Mutating a minibinder against a bacterial DUF86 protein

The target is a DUF86 domain-containing protein from bacteria.

Target sequence: MPLEARDPAFLFDMVQVGEKIIGYIKDENFASFIDNDLLKDAVERNLAILGETARKLSKAFKQEHPEIPWRQIIALRNVLIHEYEIINEEEICEIITRQLPELLPLLEQFMPPIPSDIDV

Starting binder sequence: NNSSSEKIAQLAFKFGIALIFLKGAIRAYKKGDKENVIKLLKLIIKLLKKSLEEPAGDEEEDEIAEKMIEIFEKILEEVEQ

Here is the predicted structure of the unmutated complex.
């Protein structure tokens, strides 16, 4: 299977993971986020998955779309998986409330239209 | 100059995570939290170095990242003294 043929699946996975993070925090504020260790762990895990999926996208696709911060998204995963570099909840909160919402629309433009019947 | 403003906004987005870490380091500095300043500077440097390993960037991004690493390594050395 050509590397480019897998890109749509990786892009879909990135959007799904990003939307999962947004769903986790949609009714939270900073105070409720910092008091919830399970939520912080879930967010950090899904941010790492986002970066790993972005790493798997073809080089050609990423080079064609330089408006997307591929390198920092991928590098964030590397930073998150090292034990001694635990990122504070303040910086994680900034990433998921500012960077992530700007990222998702850019990724969604490459996806096919979602079927209107979601209830099934 | 709309072209210059759009370019600056794009670069700010491209380096958005590094800038978030930098804002954190500045907050820590204002509180006198030297340990967290050192931690966040190290995170910025590692993030930028790892990003340079990813082949998806261009020469302008490389030059900016390399200059940022140089600046932050100097600041980190001064803070650790």
């Amino acid at each position: 299977m050509p590397l480019e043929a897998r890109d749509p699946a990786f892009l879909f996975d990135m959007v799904q993971v990003g939307e999962k993070i947004i769903g986790y925090i949609k009714d939270e504020n900073f105070a409720s986020f910092i008091d919830n260790d399970l939520l912080k762990d879930a967010v950090e895990r899904n941010l790492a998955i986002l970066g790993e999926t972005a790493r798997k996208l073809s080089k050609a696709f990423k080079q064609e779309h330089p408006e997307i911060p591929w390198r920092q998204i991928i590098a964030l995963r590397n930073v998150l998986i090292h034990e001694y570099e635990i990122i504070n909840e303040e910086e994680i909160c900034e990433i998921i409330t500012r960077q992530l919402p700007e990222l998702l629309p850019l990724l969604e433009q490459f996806m096919p239209p979602i079927p209107s019947d979601i209830d099934v | 100059n709309n072209s210059s403003s759009e370019k600056i906004a794009q670069l700010a987005f491209k380096f958005g995570i590094a800038l978030i870490f930098l804002k954190g380091a500045i907050r820590a500095y204002k509180k006198g939290d030297k340990e967290n300043v050192i931690k966040l500077l190290k995170l910025i440097i590692k993030l930028l170095k790892k990003s340079l390993e990813e082949p998806a960037g261009d020469e302008e991004e490389d030059e900016i990242a390399e200059k940022m690493i140089e600046i932050f390594e100097k600041i980190l050395e001064e803070v650790e003294q």

All structures and binding effects described here come from computation, and none has been measured.

1. What happens with valine in place of the binder's Ile20, asparagine in place of Arg27, phenylalanine in place of Asn36 and aspartate in place of Ser51? Ile20 rests against target Glu91, Glu94 and Ile95, while the others contact target Glu91, Asn88 and Arg71, respectively. Predicted binding is far weaker, with no reliable pose and no way to single out a cause. The starting sequence remains the working design.

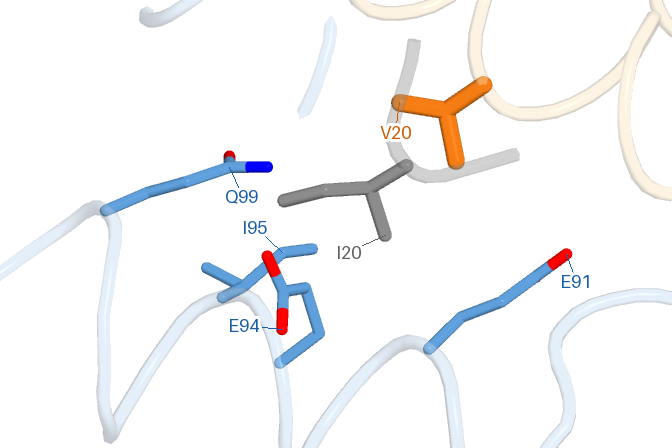
Valine in place of binder Ile20 near target Glu91, Glu94 and Ile95, with the old side chain gray, the new one orange and target residues blue. Only one of the repeated predictions is pictured each time, with dashes for its possible hydrogen bonds; some don't hold up in repeat predictions, and the text doesn't count them.

2. How does the binder fare with asparagine in place of Gln10, methionine in place of Phe13, histidine in place of Gly16 and serine in place of Lys50? Gln10 grazes target Glu67, Phe13 nestles among target Pro69, Gln99, Glu102, Leu103 and Leu106, Gly16's backbone hydrogen-bonds to target Gln72, and Lys50 lies against target Ala75 and Asn78. The set is computed to be highly unfavorable, and its placement is uncertain. Losing the ring or crowding Gln72 could be responsible.

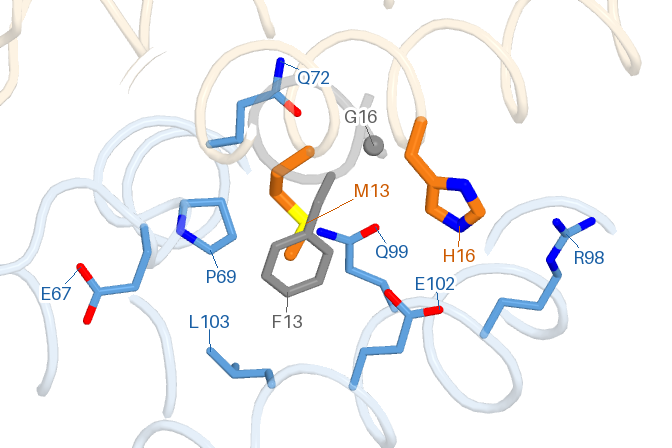
Binder Met13 and His16, overlaid on the earlier pose near target Pro69, Gln72 and Leu103.

3. What about tyrosine in place of both Gln10 and Phe15, aspartate in place of Asn36 and arginine in place of Glu61? These binder residues meet target Glu67, Gln72, Asn88 and Arg71, respectively, the last through a salt bridge. The variant is far inferior by the score and has no dependable pose. One possible cause is repulsion between the new arginine and target Arg71.

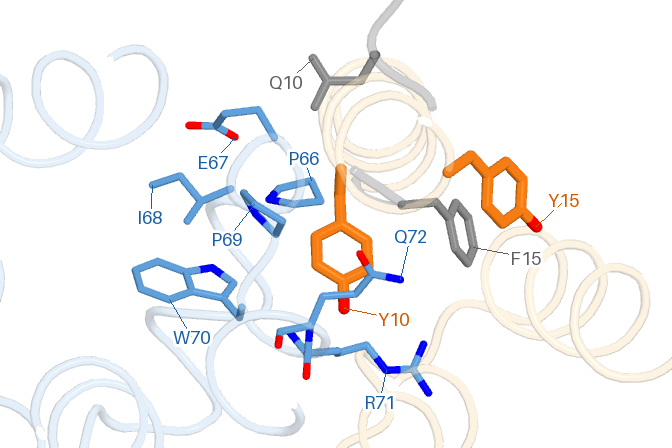
Binder Tyr10 and Tyr15, overlaid on the earlier pose near target Glu67 and Gln72.

4. What does aspartate do in place of Ala56, a binder loop residue touching target Lys62 and Trp70? It is predicted to be very harmful. Asp56 forms a salt bridge with Lys62 but leaves Trp70, and more distant contacts with target Leu76, Asn88 and Glu91 disappear. The new charge pair apparently cannot make up for a disturbed fit.

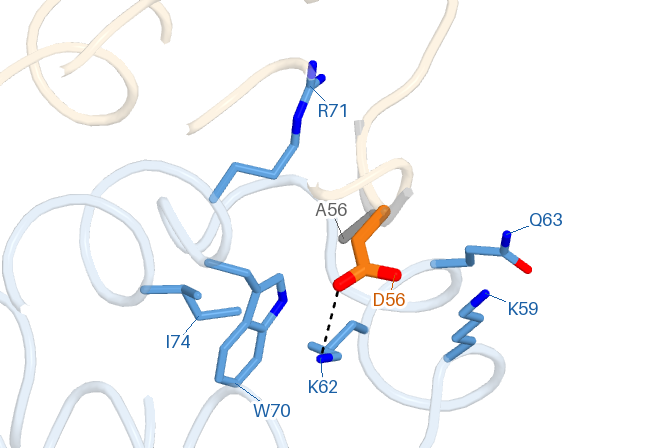
Aspartate in place of binder Ala56, near target Lys62 and Trp70.

5. Suppose the binder has valine in place of both Ile17 and Ala56, leucine in place of Ser51 and phenylalanine in place of Glu54? Ile17 contacts target Gln72, Leu76 and Ile95, while the other three lie along the target's Lys62, Trp70, Arg71 and Ile74. Predicted binding is much weaker. With no trustworthy complex, the four effects cannot be separated.

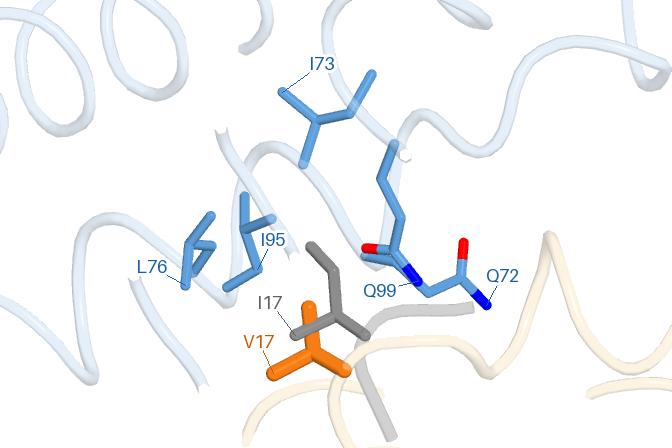
Valine in place of binder Ile17, near target Gln72, Leu76 and Ile95.

6. And valine in place of the binder's Ile17 alone, beside target Gln72, Leu76 and Ile95? This too is computed to be highly unfavorable, leaving no credible pose. Valine is just one carbon smaller, which suggests that this site is sensitive to exact shape. This mutation could by itself account for the previous result.

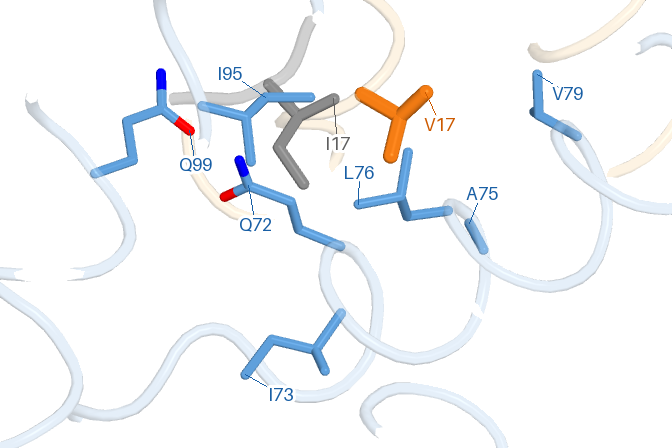
Binder Val17 as a single mutation, near target Gln72, Leu76 and Ile95.

7. What follows from arginine in place of the binder's Lys14, proline in place of Leu47, aspartate in place of Glu54 and serine in place of Ala56? Lys14 hydrogen-bonds to the backbone of target Pro66, Leu47 covers target Ala75, Leu76 and Val79, and the two loop residues both touch target Lys62. The variant is far inferior by the score, with its position unresolved. Proline is a plausible suspect because it disrupts helical hydrogen bonding.

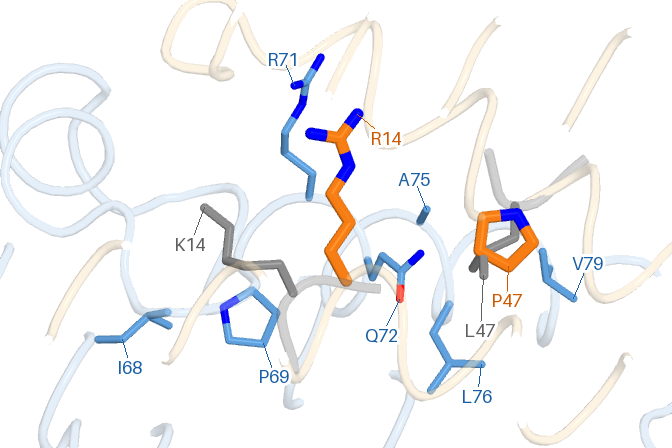
Binder Arg14 and Pro47, overlaid on the earlier pose near target Pro69, Ala75 and Val79.

8. How does arginine behave in place of the binder's Ile20, which lies against target Glu91, Glu94 and Ile95? It is predicted to be very harmful, and no firm pose emerges. Despite the nearby acids, this spot probably suits a compact nonpolar group that can cover Ile95 and the glutamates' carbon chains.

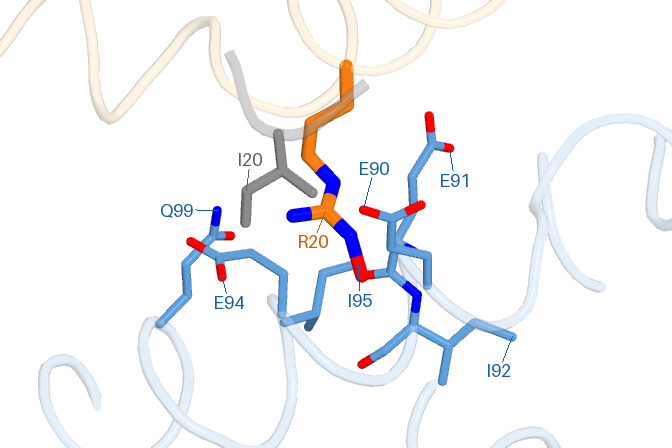
Arginine in place of binder Ile20, near target Glu91, Glu94 and Ile95.

9. What comes of leucine in place of both Lys14 and Ile20, alanine in place of Leu43 and methionine in place of Pro55? These binder residues touch, in order, target Pro66 and Glu67; Glu91, Glu94 and Ile95; Glu85 and Ile87; and Lys59 and Gln63. Predicted binding is far weaker, and the docking is unreliable. Lost packing at position 43 may contribute, but no mutation is isolated.

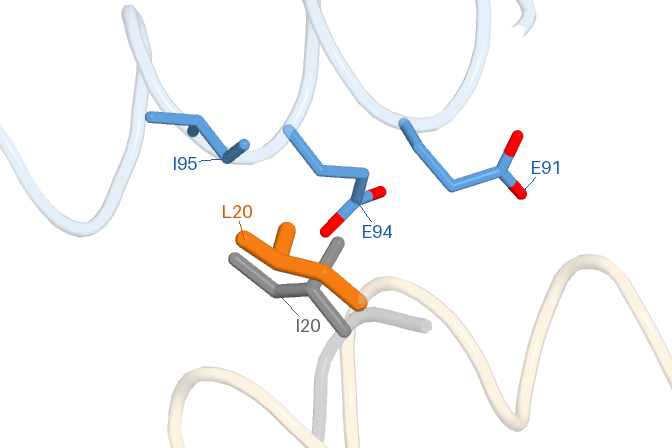
Binder Leu20, overlaid on the earlier pose near target Glu91, Glu94 and Ile95.

10. What if the binder carries glutamate in place of Phe13, phenylalanine in place of both Ile17 and Asp62, and methionine in place of Leu40? Phe13 covers the patch around target Leu103, Ile17 reaches target Leu76 and Ile95, Asp62 pairs with target Arg71, and Leu40 touches target Glu91. The combination is computed to be highly unfavorable and yields no convincing complex. A charge among leucines and a lost salt bridge are both possible costs.

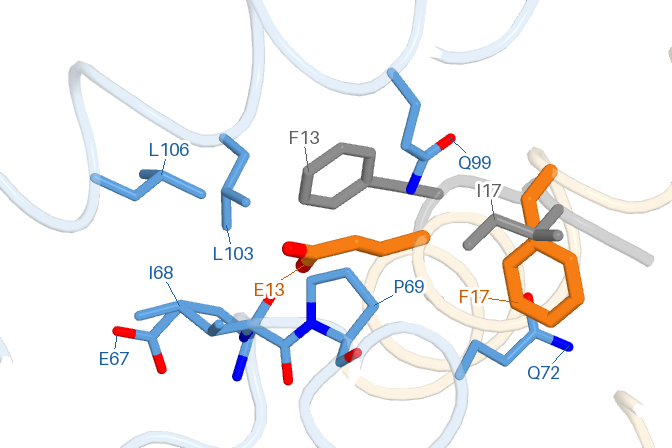
Binder Glu13 and Phe17, overlaid on the earlier pose near target Pro69, Gln72 and Leu103.

11. What is the effect of serine alone in place of the binder's Lys50, which leans on target Ala75 and Asn78? Predicted binding is stronger, and this becomes the working design. Ser50 still touches Ala75 and now hydrogen-bonds to Asn78, while binder Arg27 gains a salt bridge to target Glu94. A short hydroxyl side chain seems to fit here better than a long charged one, so variant 2 probably suffered from its other mutations.

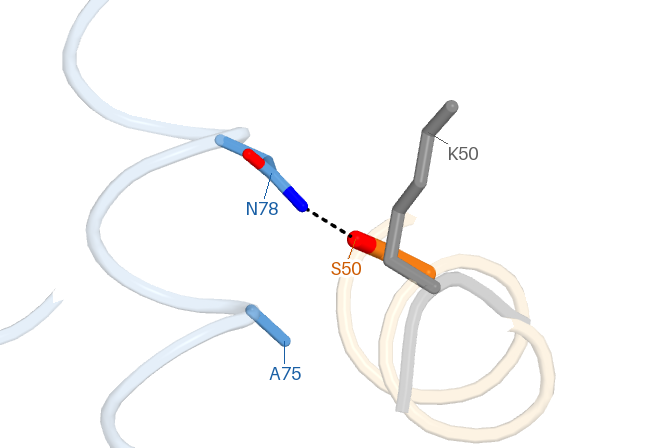
Serine in place of binder Lys50, beside target Ala75 and Asn78.

12. How about tryptophan in place of the binder's Ile17, asparagine in place of Lys23, threonine in place of Leu47 and leucine in place of Glu54? Ile17 and Leu47 share target Leu76, Lys23 pairs with target Glu94, and Glu54 contacts target Arg71 and Ile74. The variant is far inferior by the score and lacks a dependable pose, so it is set aside. Tryptophan may be too bulky, though the other mutations could matter too.

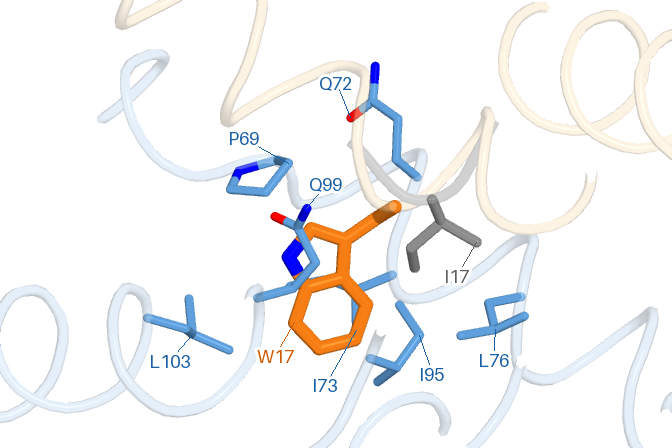
Tryptophan in place of binder Ile17, near target Gln72, Leu76 and Ile95.

13. What does asparagine do in place of the binder's Lys31, which has no lasting contact with the target? It is predicted to be harmless but brings no gain, and it is not kept. Asn31 also stays clear of the target, which probably explains the tie, although binder Arg27 loses its salt bridge to target Glu94.

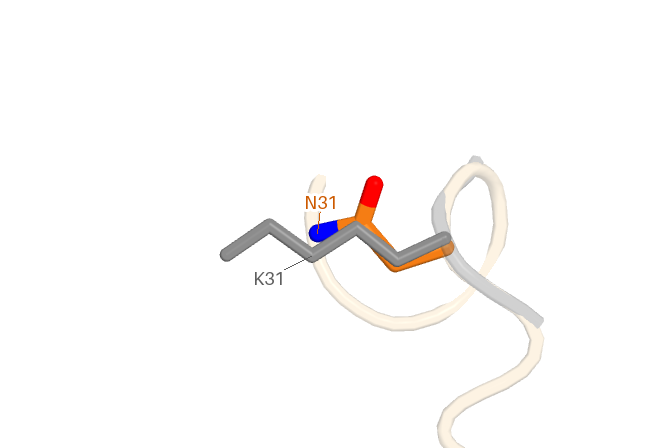
Asparagine in place of binder Lys31, with no target residue near enough to draw.

14. What results from lysine in place of the binder's Leu40, phenylalanine in place of Lys46, serine in place of Leu47 and tyrosine in place of Glu54? The old residues touch, in order, target Glu91; Glu85, through a salt bridge; Ala75, Leu76 and Val79; and Arg71 and Ile74. The set is computed to be highly unfavorable and is dropped. Lys40 pairs with Glu91 and Phe46 finds new packing, but Ser47 only skims the target, and binder Phe15 and Gly16 lose target Gln72. Removing the leucine from a nonpolar patch may outweigh the gains.

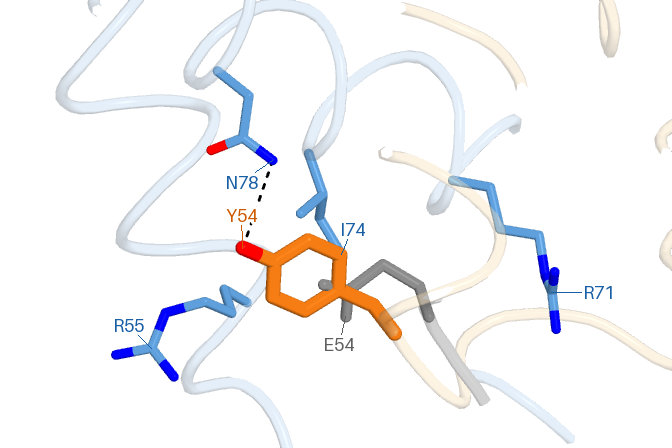
Tyrosine in place of binder Glu54, near target Arg55, Arg71 and Ile74.

15. And arginine in place of the binder's Leu40, phenylalanine in place of Lys46, isoleucine in place of Ser51 and tyrosine in place of Glu54? Leu40 touches target Glu91, Lys46 pairs with target Glu85, and Ser51 and Glu54 hydrogen-bond through backbone to target Arg71. This variant is superior by the score and becomes the working design. Arg40 pairs with Glu91 and hydrogen-bonds to the backbone of target Ile86, while Phe46 spreads over target Asn78, Val79, His82 and Glu83. Ile51 adds packing on target Gln72, and Tyr54 hydrogen-bonds to target Lys62. Keeping Leu47 may explain the contrast with variant 14, but positions 40 and 51 also differ.

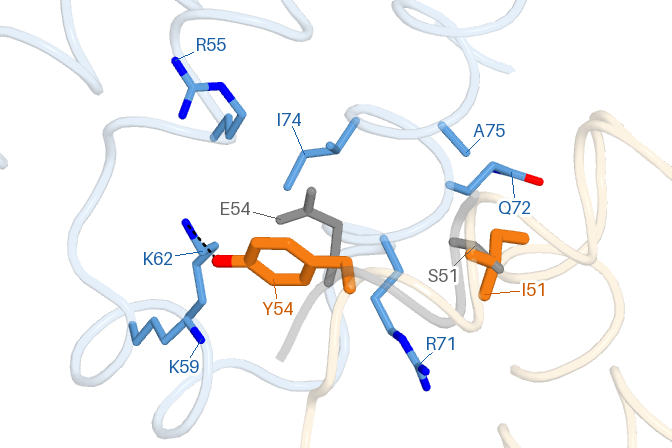
Binder Ile51 and Tyr54, near target Lys62, Arg71, Gln72 and Ile74.

16. How does glutamate fare in place of the binder's Ile17, against target Gln72, Leu76 and Ile95? It is predicted to be very harmful, with no reliable placement. Burying a charge beside two nonpolar side chains is probably costly.

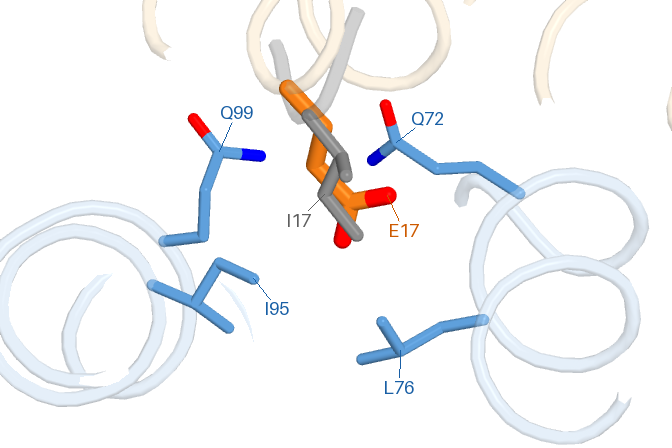
Binder Glu17, overlaid on the earlier pose near target Gln72, Leu76 and Ile95.

17. What about asparagine in place of that same Ile17, facing the same three target residues? Predicted binding is weaker, though the pose survives. Asn17 keeps Gln72 and Ile95 but loses Leu76, suggesting a less complete fit. The contacts do not explain why it holds a pose when valine, in an earlier background, does not.

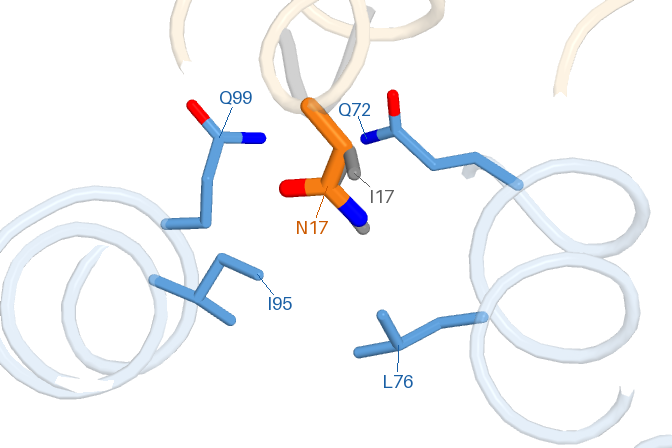
Asparagine in place of binder Ile17, near target Gln72, Leu76 and Ile95.

18. What happens with glycine in place of the binder's Leu52, which only brushes target Arg71? The mutation is computed to be unfavorable and is not adopted. Gly52 brushes Arg71 too, but binder Tyr54 loses hold of target Lys62. Glycine may loosen the helix end that positions this loop.

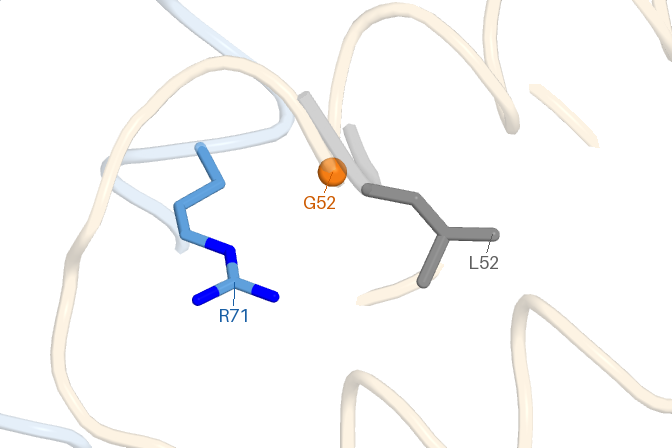
Glycine in place of binder Leu52, near target Arg71.

19. What does the binder do with leucine in place of Ile17, Phe21 and Phe46, and phenylalanine in place of Leu47? Ile17 contacts target Gln72, Leu76 and Ile95, and the other three surround target Val79, with Phe21 also reaching target Ile87 and Glu91. The variant is far inferior by the score. Leu21 and Leu46 cover less surface, Phe47 reaches Gln72, and binder residues 13, 16 and 17 lose their backbone hydrogen bonds to Gln72. Shape evidently matters even when every side chain stays nonpolar.

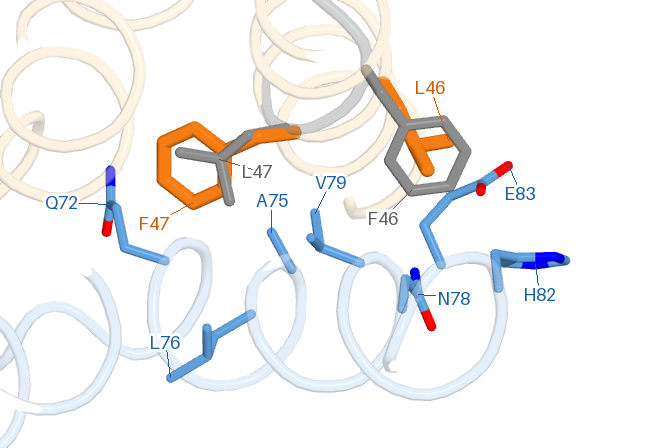
Binder Leu46 and Phe47, near target Gln72, Ala75, Val79 and His82.

The best design is variant 15, which carries Arg40, Phe46, Ser50, Ile51 and Tyr54. Its predicted binding is far stronger than the starting design's, and its interface is modelled with confidence.

Final binder sequence: NNSSSEKIAQLAFKFGIALIFLKGAIRAYKKGDKENVIKRLKLIIFLLKSILEYPAGDEEEDEIAEKMIEIFEKILEEVEQ

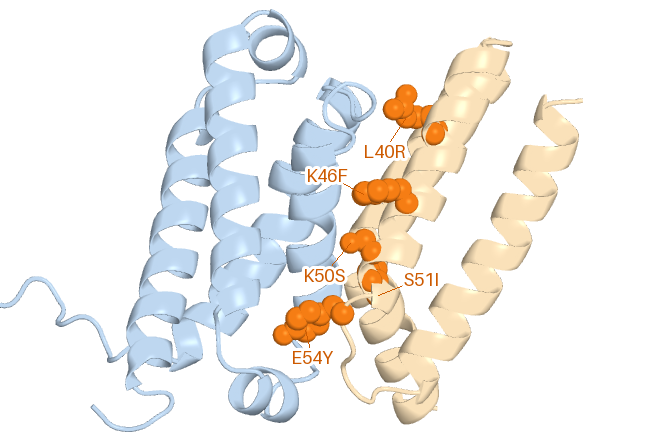
The final complex, with the target pale blue, the binder pale orange and the side chains that differ from the start as orange spheres.

Against this target, the predictions favor closely fitted nonpolar side chains on two binder helices. On the first, single mutations support Ile17 against target Leu76 and Ile95, and Ile20 against target Ile95 and its neighboring glutamates. Binder Phe13 covers the patch around target Leu103, and backbone at positions 13, 16 and 17 holds target Gln72. Binder Phe21, Leu43, Phe46 and Leu47 gather around target Val79, though these are tested only in groups.

Around that core, the predictions favor a small hydrogen-bonding serine at binder position 50 for target Asn78. They also favor Arg40, Phe46, Ile51 and Tyr54 as a set. The best design keeps basic residues at 23 and 27 facing target Glu94, and acidic ones at 61 and 62 facing target Arg71. The computed results argue against reshaping or charging Ile17, arginine at 20, glycine at 52, aspartate at 56 and, less certainly, replacing Leu47.